A phenylalanine on one of the target's helices lay at the heart of this site, ringed by threonines and tyrosines from the starting nanobody. The target was a bacterial YCII-related domain-containing protein, or possibly one domain of it.

Target sequence: MRFMIQVRATATSERGDPPGPEYAELFEQMGAFHEEMARAGVLLDGAGLRPSRDGWRQRYHADGRMERIDGPFAEAKELIAGYTLIQVRSVEEAQAWASRFPKPFVGIDCEIEVRRLYEEADFGPGGDMEIQRA

Starting nanobody: EVQLVESGGGLVQAGGSLRLSCVASGITLSRFTLAWYRQPPGNERDWVATIYFGQPYYADSVKGRFTVSRDNAKNTLYLQMNSLEPEDTATYYCWDYGNKIWGQGTLVTVSS

Backbone model:
């Protein structure tokens, strides 16, 4: 099973201010935690994202029109600042790793969201998403 | 033997450039969190730059002049230092947050 741990954006991450010296402990905790996951063989990928001012949305309308909408985007709580992708043997294992994820910002309220990925087996014989014959 | 070895330090005139390298042997550099620190003569180690999950961060004193990067195939962390000033004189250390290991240091001296 694979899970994506998503770090919610904040006003701090959207400003893109360089971290102050108070972030030194976070860099250590986050680095050590991700290295532990890598050594356990569960870490697939991870990255930070630039502020939304450096991004855009492609909007698709029901009538077939498309448009590009350049950032920044106002709702930081609907954006992510980073992600970690893991592969584990159970939901319980994913919950155990996620419960140890370091607080991703210093001195502010913040949040991670953990989502399970679809797998090919989910669509095959006996899967929850098995394709039905018409 | 597990170690980080910095190189590329030396004497340079103000306004000049240097490129520092930090090569890991006996371990793989952390994939996500690596840093450069520096210790000016008679002072504490100061943070210079960090690569954190592919994002570079810089101390205000070096922003716009220094660039941190890495080459995973060479197991090496780099610091490109441009527009050097006498205040940049220090021993430069690489730090691996994930593996919790310091390099040995390389001396940079910037003359006026």
């Amino acid at each position: 099973m694979r899970f994506m741990i998503q770090v919610r954006a904040t006003a701090t991450s959207e400003r893109g201010d360089p971290p102050g010296p108070e972030y030194a402990e976070l860099f250590e905790q986050m680095g050590a935690f991700h290295e532990e996951m890598a050594r356990a063989g569960v870490l697939l990928d991870g990255a930070g994202l630039r502020p939304s001012r450096d991004g855009w949305r492609q909007r698709y309308h029901a009538d077939g029109r498309m448009e590009r909408i350049d950032g920044p985007f106002a709702e930081a709580k609907e954006l992510i600042a980073g992600y970690t992708l893991i592969q584990v043997r159970s939901v319980e294992e994913a919950q155990a790793w996620a419960s140890r994820f370091p607080k991703p910002f210093v001195g502010i309220d913040c949040e991670i969201e953990v989502r399970r990925l679809y797998e090919e087996a989910d669509f095959g014989p006996g899967g929850d998403m098995e394709i039905q014959r018409a | 033997e597990v170690q980080l070895v910095e190189s590329g330090g030396g004497l340079v005139q103000a306004g000049g450039s240097l490129r520092l390298s930090c090569v890991a042997s006996g371990i793989t550099l952390s994939r996500f969190t690596l840093a450069w620190y520096r210790q000016p003569p008679g002072n504490e180690r100061d943070w210079v730059a960090t690569i954190y999950f592919g994002q570079p961060y810089y101390a205000d004193s070096v922003k716009g002049r220094f660039t941190v990067s890495r080459d995973n195939a060479k197991n090496t962390l780099y610091l490109q230092m441009n527009s050097l000033e006498p205040e940049d004189t220090a021993t430069y250390y690489c730090w691996d947050y994930g593996n919790k290991i310091w390099g040995q240091g390389t001396l940079v001296t910037v003359s006026s």

Residues are numbered sequentially along each chain, without an antibody numbering scheme. The phenylalanine was target Phe27, and the binder met it with Thr33 of CDR1, Thr50 and Tyr52 of CDR2, and Tyr97 of CDR3. The site extended along the helix to target Glu35 and Arg39, and across to a strand at target Gly46 to Gly48.

Every structure and binding outcome here was computed, with no affinity measurement behind it. Each mutant was made from the best design so far, called the template, and compared with it.

## Mutant 1: p.Ser30Asn/p.Phe32Ile

In CDR1, Ser30 only grazed target Glu35, while Phe32 rested against target His34, Leu43 and Gly46. The double mutant was predicted to bind more tightly and became the template.

Asn30 hydrogen-bonded to target Glu35 and the backbone of Gly31. Ile32 kept the His34 and Gly46 contacts, and binder Arg31 now met target Leu43. The longer reach of the amide may have helped, but neither mutation was tried alone.

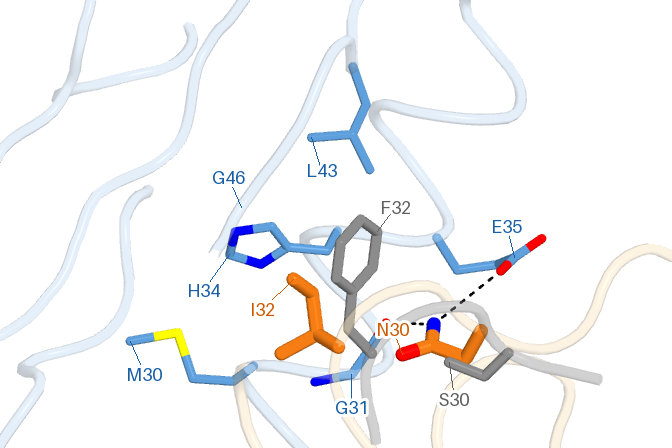
The p.Ser30Asn/p.Phe32Ile mutations, with old side chains in gray, new ones in orange, and target residues including Gly31, His34 and Glu35 in blue. The close-ups each come from a single predicted structure, whose polar contacts are dashed; some don't hold up in repeat predictions, and the text doesn't count them.

## Mutant 2: p.Arg31Met

Binder Arg31 lay against target Leu43 and formed a salt bridge with target Asp45. Methionine was predicted to weaken binding greatly, and the complex could not be modelled reliably. It offers a flexible hydrophobic chain but no charge, so losing the ion pair was a plausible cause.

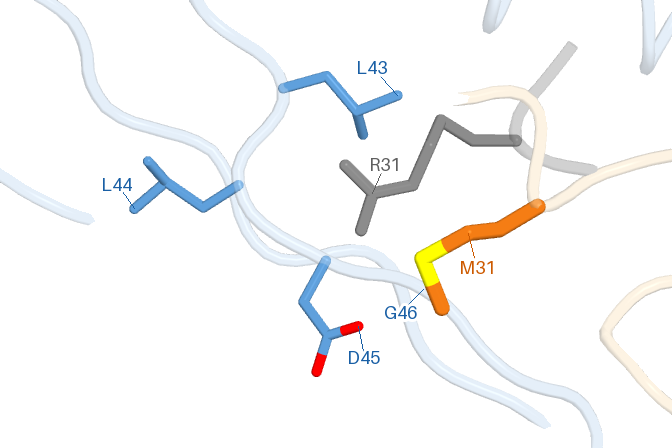
The p.Arg31Met mutation beside target Leu43, Leu44, Asp45 and Gly46.

## Mutant 3: p.Tyr52Pro/p.Phe53Leu

In CDR2, Tyr52 touched target Phe27 and Met30. Its neighbour Phe53 spanned target Met30, His34 and Gly46 to Gly48, making a main-chain hydrogen bond with Gly48. This mutant was far inferior by the score, with no dependable binding geometry. Two aromatic rings were gone, and proline may also have distorted the loop.

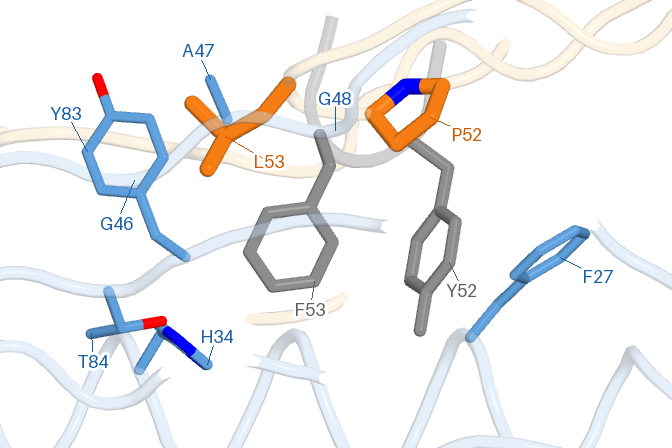
The p.Tyr52Pro/p.Phe53Leu mutant laid onto the template's pose, near target Phe27, His34 and Gly48.

## Mutant 4: p.Asn30Tyr/p.Arg31Phe

Binder Asn30 hydrogen-bonded to target Gly31 and Glu35, and Arg31 engaged target Leu43 and Asp45. Placing rings at both positions was predicted to be deleterious. The binder's placement became uncertain, perhaps because bulky aromatics could not reproduce those polar interactions.

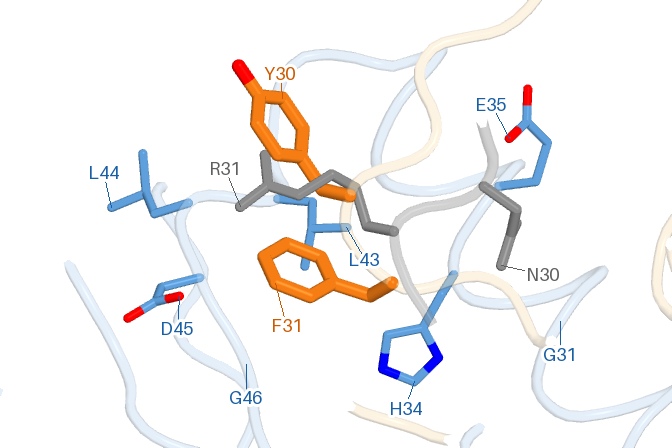
The p.Asn30Tyr/p.Arg31Phe mutations with target Gly31, Glu35, Leu43 and Asp45.

## Mutant 5: p.Thr33Trp/p.Tyr97Val

Binder Thr33 and Tyr97 both touched target Phe27, and the tyrosine also reached target Glu28. The mutant was predicted to bind much more weakly, and no trustworthy complex emerged. Tryptophan may have crowded Phe27, valine may have left it uncovered, or both.

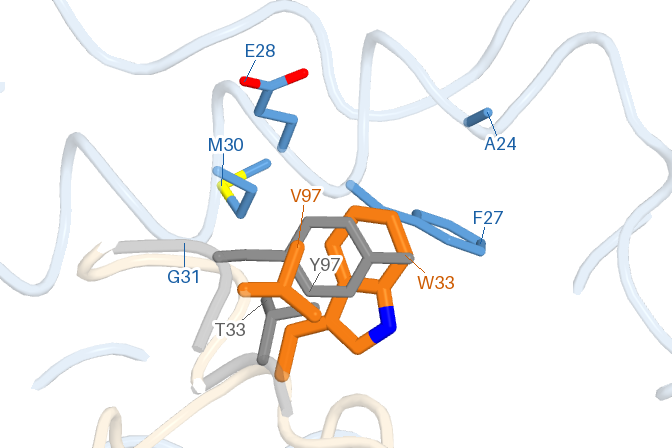
The p.Thr33Trp/p.Tyr97Val mutations around target Phe27, Glu28 and Gly31.

## Mutant 6: p.Tyr57Gln/p.Gly98Lys

Tyr57 of CDR2 leaned on target Pro19 and Phe27, while Gly98 of CDR3 skimmed target Gly31, Ala32 and Glu35. Together the mutations were predicted to be strongly deleterious, leaving the new contacts unresolved. Glutamine lacks a ring to lay against proline, and lysine may not have fitted so near the helix, but the two effects could not be separated.

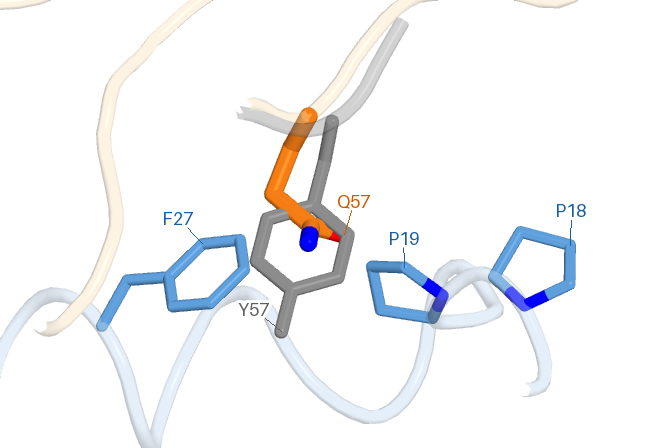
The p.Tyr57Gln mutation laid onto the template's pose, with target Pro18, Pro19 and Phe27.

## Mutant 7: p.Phe53Leu

Binder Phe53, which bridged the target's helix at Met30 and His34 and its strand at Gly46 to Gly48, was now changed alone. The mutant was inferior by the score and could not be placed with confidence. Leucine is also hydrophobic, so the ring's size and flatness probably mattered. The loss was milder than in mutant 3, suggesting that proline had carried a cost of its own.

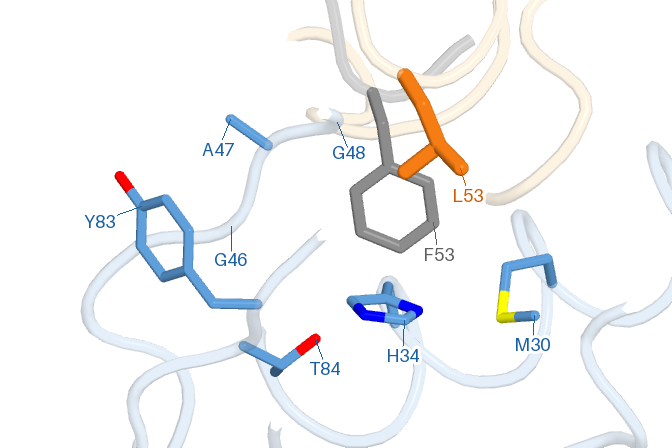
The p.Phe53Leu mutation among target Met30, His34, Ala47 and Gly48.

## Mutant 8: p.Asn99Lys

Asn99 of CDR3 sat against target Glu35 and hydrogen-bonded to target Arg39. Lysine was predicted to strengthen binding and was carried forward.

Lys99 traded the Arg39 bond for a salt bridge with Glu35. Elsewhere, binder Tyr57 reached target Pro18, binder Gln55 lost its hydrogen bond to the backbone of target Leu49, and binder Asp96 came near the like-charged Glu35. The new ion pair apparently outweighed the costs.

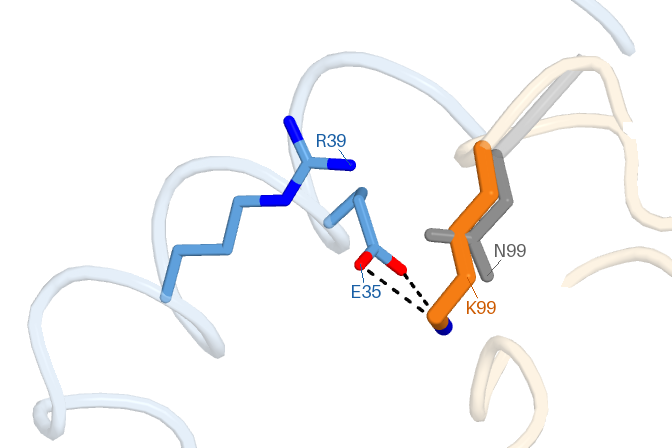
The p.Asn99Lys mutation with target Glu35 and Arg39.

## Mutant 9: p.Phe53Leu

In the new template, binder Phe53 contacted target Met30 and Gly46 to Gly48, keeping its main-chain hydrogen bond. Here the leucine mutant was predicted to bind far more weakly.

Leu53 touched only Gly48, without the hydrogen bond. Binder Asn30 lost its bond to target Glu35, and binder Arg31 left target Leu43. New links formed from binder Tyr52 to the backbone of target Pro104 and from binder Lys100 to target Glu28. Such scattered changes suggested that the ring had helped orient the whole nanobody.

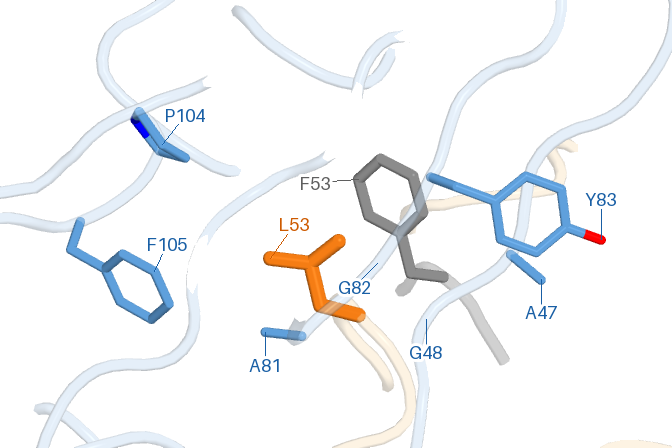
The p.Phe53Leu mutation near target Ala47, Gly48, Tyr83 and Pro104.

## Mutant 10: p.Tyr97Asp

Binder Tyr97 covered target Phe27 and Glu28. Aspartate was predicted to weaken binding, and it made only glancing contact with either. Binder Thr33 and Gln55 gained hydrogen bonds to the target backbone at Phe27 and Leu49, and binder Lys100 met Glu28, but these did not compensate. A short acid was probably a poor partner for a hydrophobic ring beside another acid.

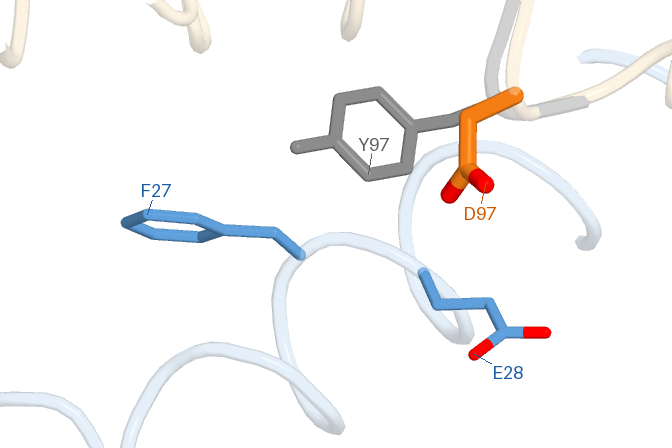
The p.Tyr97Asp mutation facing target Phe27 and Glu28.

## Mutant 11: p.Asn30Tyr

Binder Asn30 held target Glu35 and the Gly31 backbone through hydrogen bonds. Tyrosine alone was far inferior by the score and yielded no reliable model. Although it can hydrogen-bond, its hydroxyl likely sat too far out to replace the compact amide.

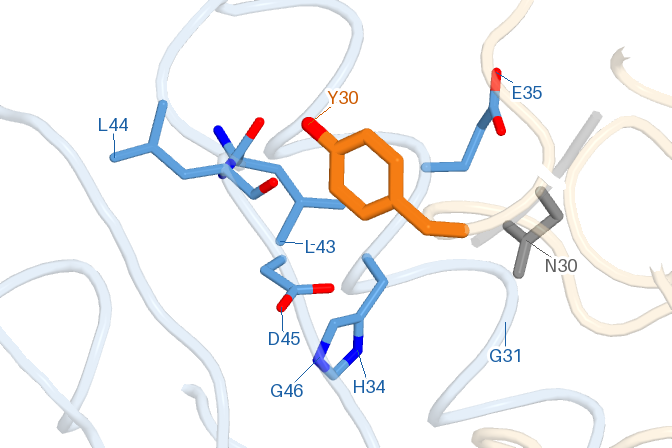
The p.Asn30Tyr mutant laid onto the template's pose, beside target Gly31, His34 and Glu35.

## Mutant 12: p.Tyr52Ser/p.Tyr57Phe

Binder Tyr52 pressed against target Phe27 and Met30, and Tyr57 against target Pro18, Pro19 and Phe27. Much weaker binding was predicted, with the geometry left in doubt. Serine removed a whole ring and phenylalanine only a hydroxyl, making position 52 the likelier cause, although it was not isolated.

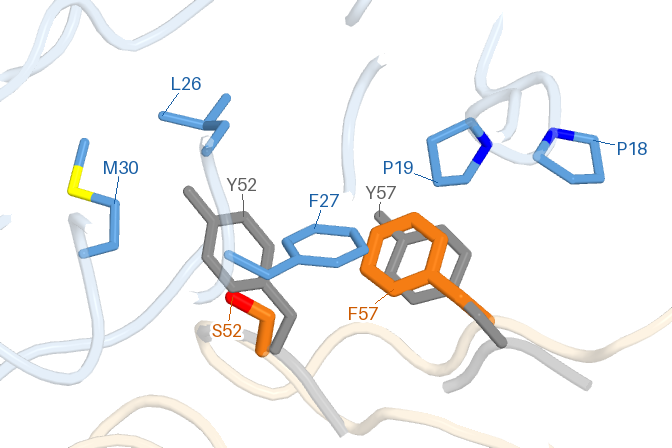
The p.Tyr52Ser/p.Tyr57Phe mutations with target Pro18, Pro19, Phe27 and Met30.

## Mutant 13: p.Asn30Leu

This mutation replaced binder Asn30, the partner of target Gly31 and Glu35, with a nonpolar residue of similar size. It was predicted to be severely deleterious, and no convincing arrangement was found. Taken with the tyrosine result, this suggested that the position needed both modest size and hydrogen-bonding ability.

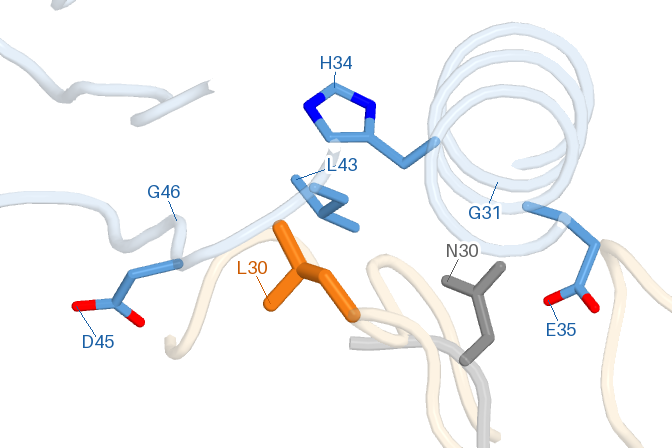
The p.Asn30Leu mutant laid onto the template's pose, near target Gly31, His34 and Glu35.

## Mutant 14: p.Thr33Ala

Thr33 of CDR1 rested on target Phe27. The alanine mutant was superior by the score and became the template. Ala33 only brushed target Phe27 and Gly31, so the contacts did not explain the gain. Removing a branched, polar side chain may have eased crowding, which would also fit the result with tryptophan in mutant 5.

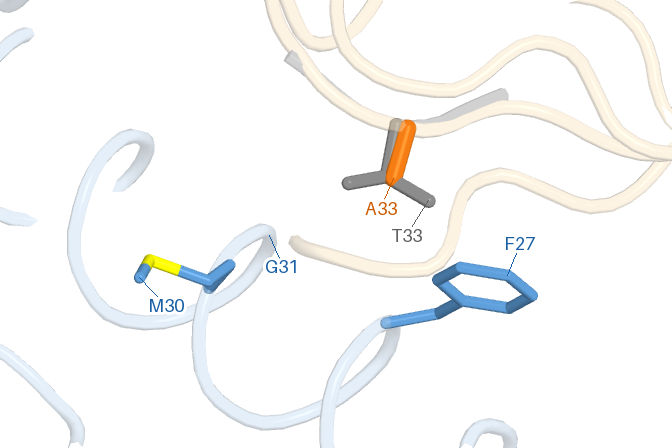
The p.Thr33Ala mutation beside target Phe27, Met30 and Gly31.

## Mutant 15: p.Tyr57Phe/p.Tyr97Trp

Binder Tyr57 contacted target Pro18, Pro19 and Phe27, while Tyr97 lay over target Phe27 and Glu28. The pair was predicted to be beneficial, and both mutations were kept.

Phe57 retained the same partners. Trp97 kept its own and extended to target Ala24, while binder Lys100 settled against target Glu28. The broader indole plausibly covered more of the helix, though the gain could not be assigned to either mutation.

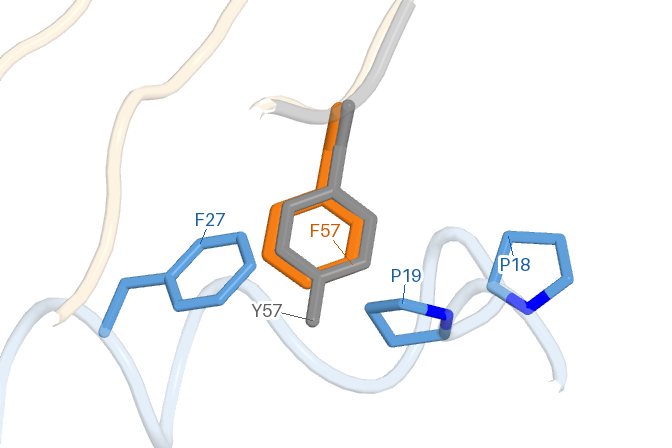
The p.Tyr57Phe mutation with target Pro18, Pro19 and Phe27.

## Mutant 16: p.Tyr52Phe

Binder Tyr52 now touched target Leu26, Phe27 and Met30. Removing its hydroxyl was predicted to be neutral, and the template stayed unchanged. Phe52 met the same residues, and binder Phe53 gained contact with target Met30 and His34 without a clear benefit. The ring therefore seemed to be what mattered at position 52.

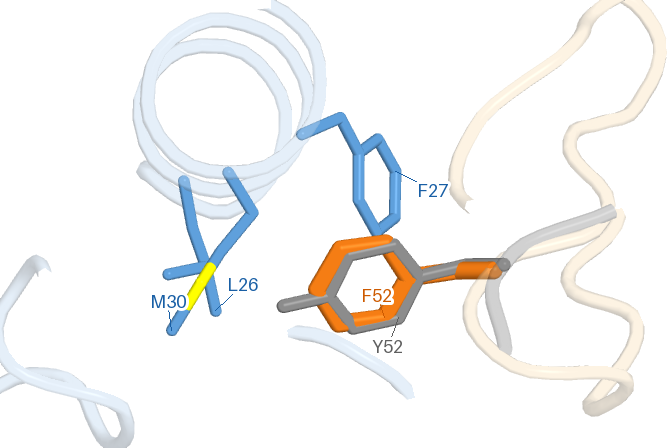
The p.Tyr52Phe mutation against target Leu26, Phe27 and Met30.

## The resulting design

The best design carried p.Ser30Asn/p.Phe32Ile/p.Thr33Ala/p.Tyr57Phe/p.Tyr97Trp/p.Asn99Lys. It was predicted to bind far more tightly than the starting nanobody, and its interface was modelled with confidence.

Final sequence: EVQLVESGGGLVQAGGSLRLSCVASGITLNRIALAWYRQPPGNERDWVATIYFGQPFYADSVKGRFTVSRDNAKNTLYLQMNSLEPEDTATYYCWDWGKKIWGQGTLVTVSS

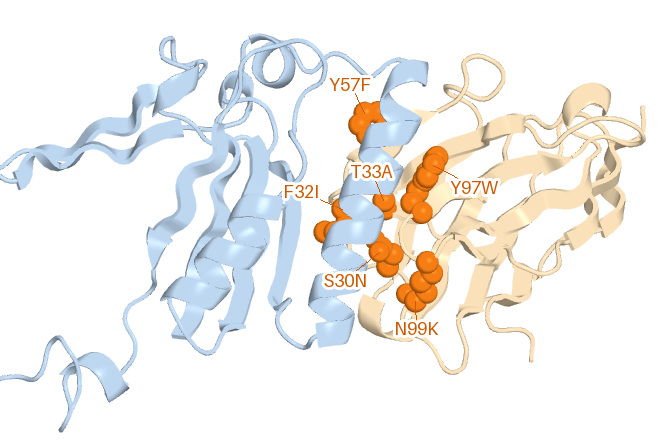
The whole final complex, with the target in pale blue, the binder in pale orange, and side chains that differ from the start as orange spheres.

## What the predictions favored

The predictions favored aromatic binder residues around target Phe27: tyrosine or phenylalanine at 52, a ring at 57 facing target Pro18 and Pro19, and a broad ring at 97. Position 33 did best with a small alanine. Phenylalanine was preferred at binder position 53, where it lay along the target's strand and joined Gly48 backbone to backbone.

Around this core, the models favored polar partners for the target's acids. Binder Asn30 hydrogen-bonded to target Glu35 and Gly31, and binder Lys99 paired with Glu35. Binder Lys100, never varied, ended in a salt bridge with target Glu28. Binder Arg31 was best retained against target Leu43, although its salt bridge to Asp45 appeared only in earlier models.

The changes to avoid were bulky or nonpolar residues at binder position 30, methionine at 31, leucine at 53 and an acid at 97. On the weaker evidence of double mutants, the predictions also disfavored losing the rings at 52 and 57 and placing large side chains at 33 or 98.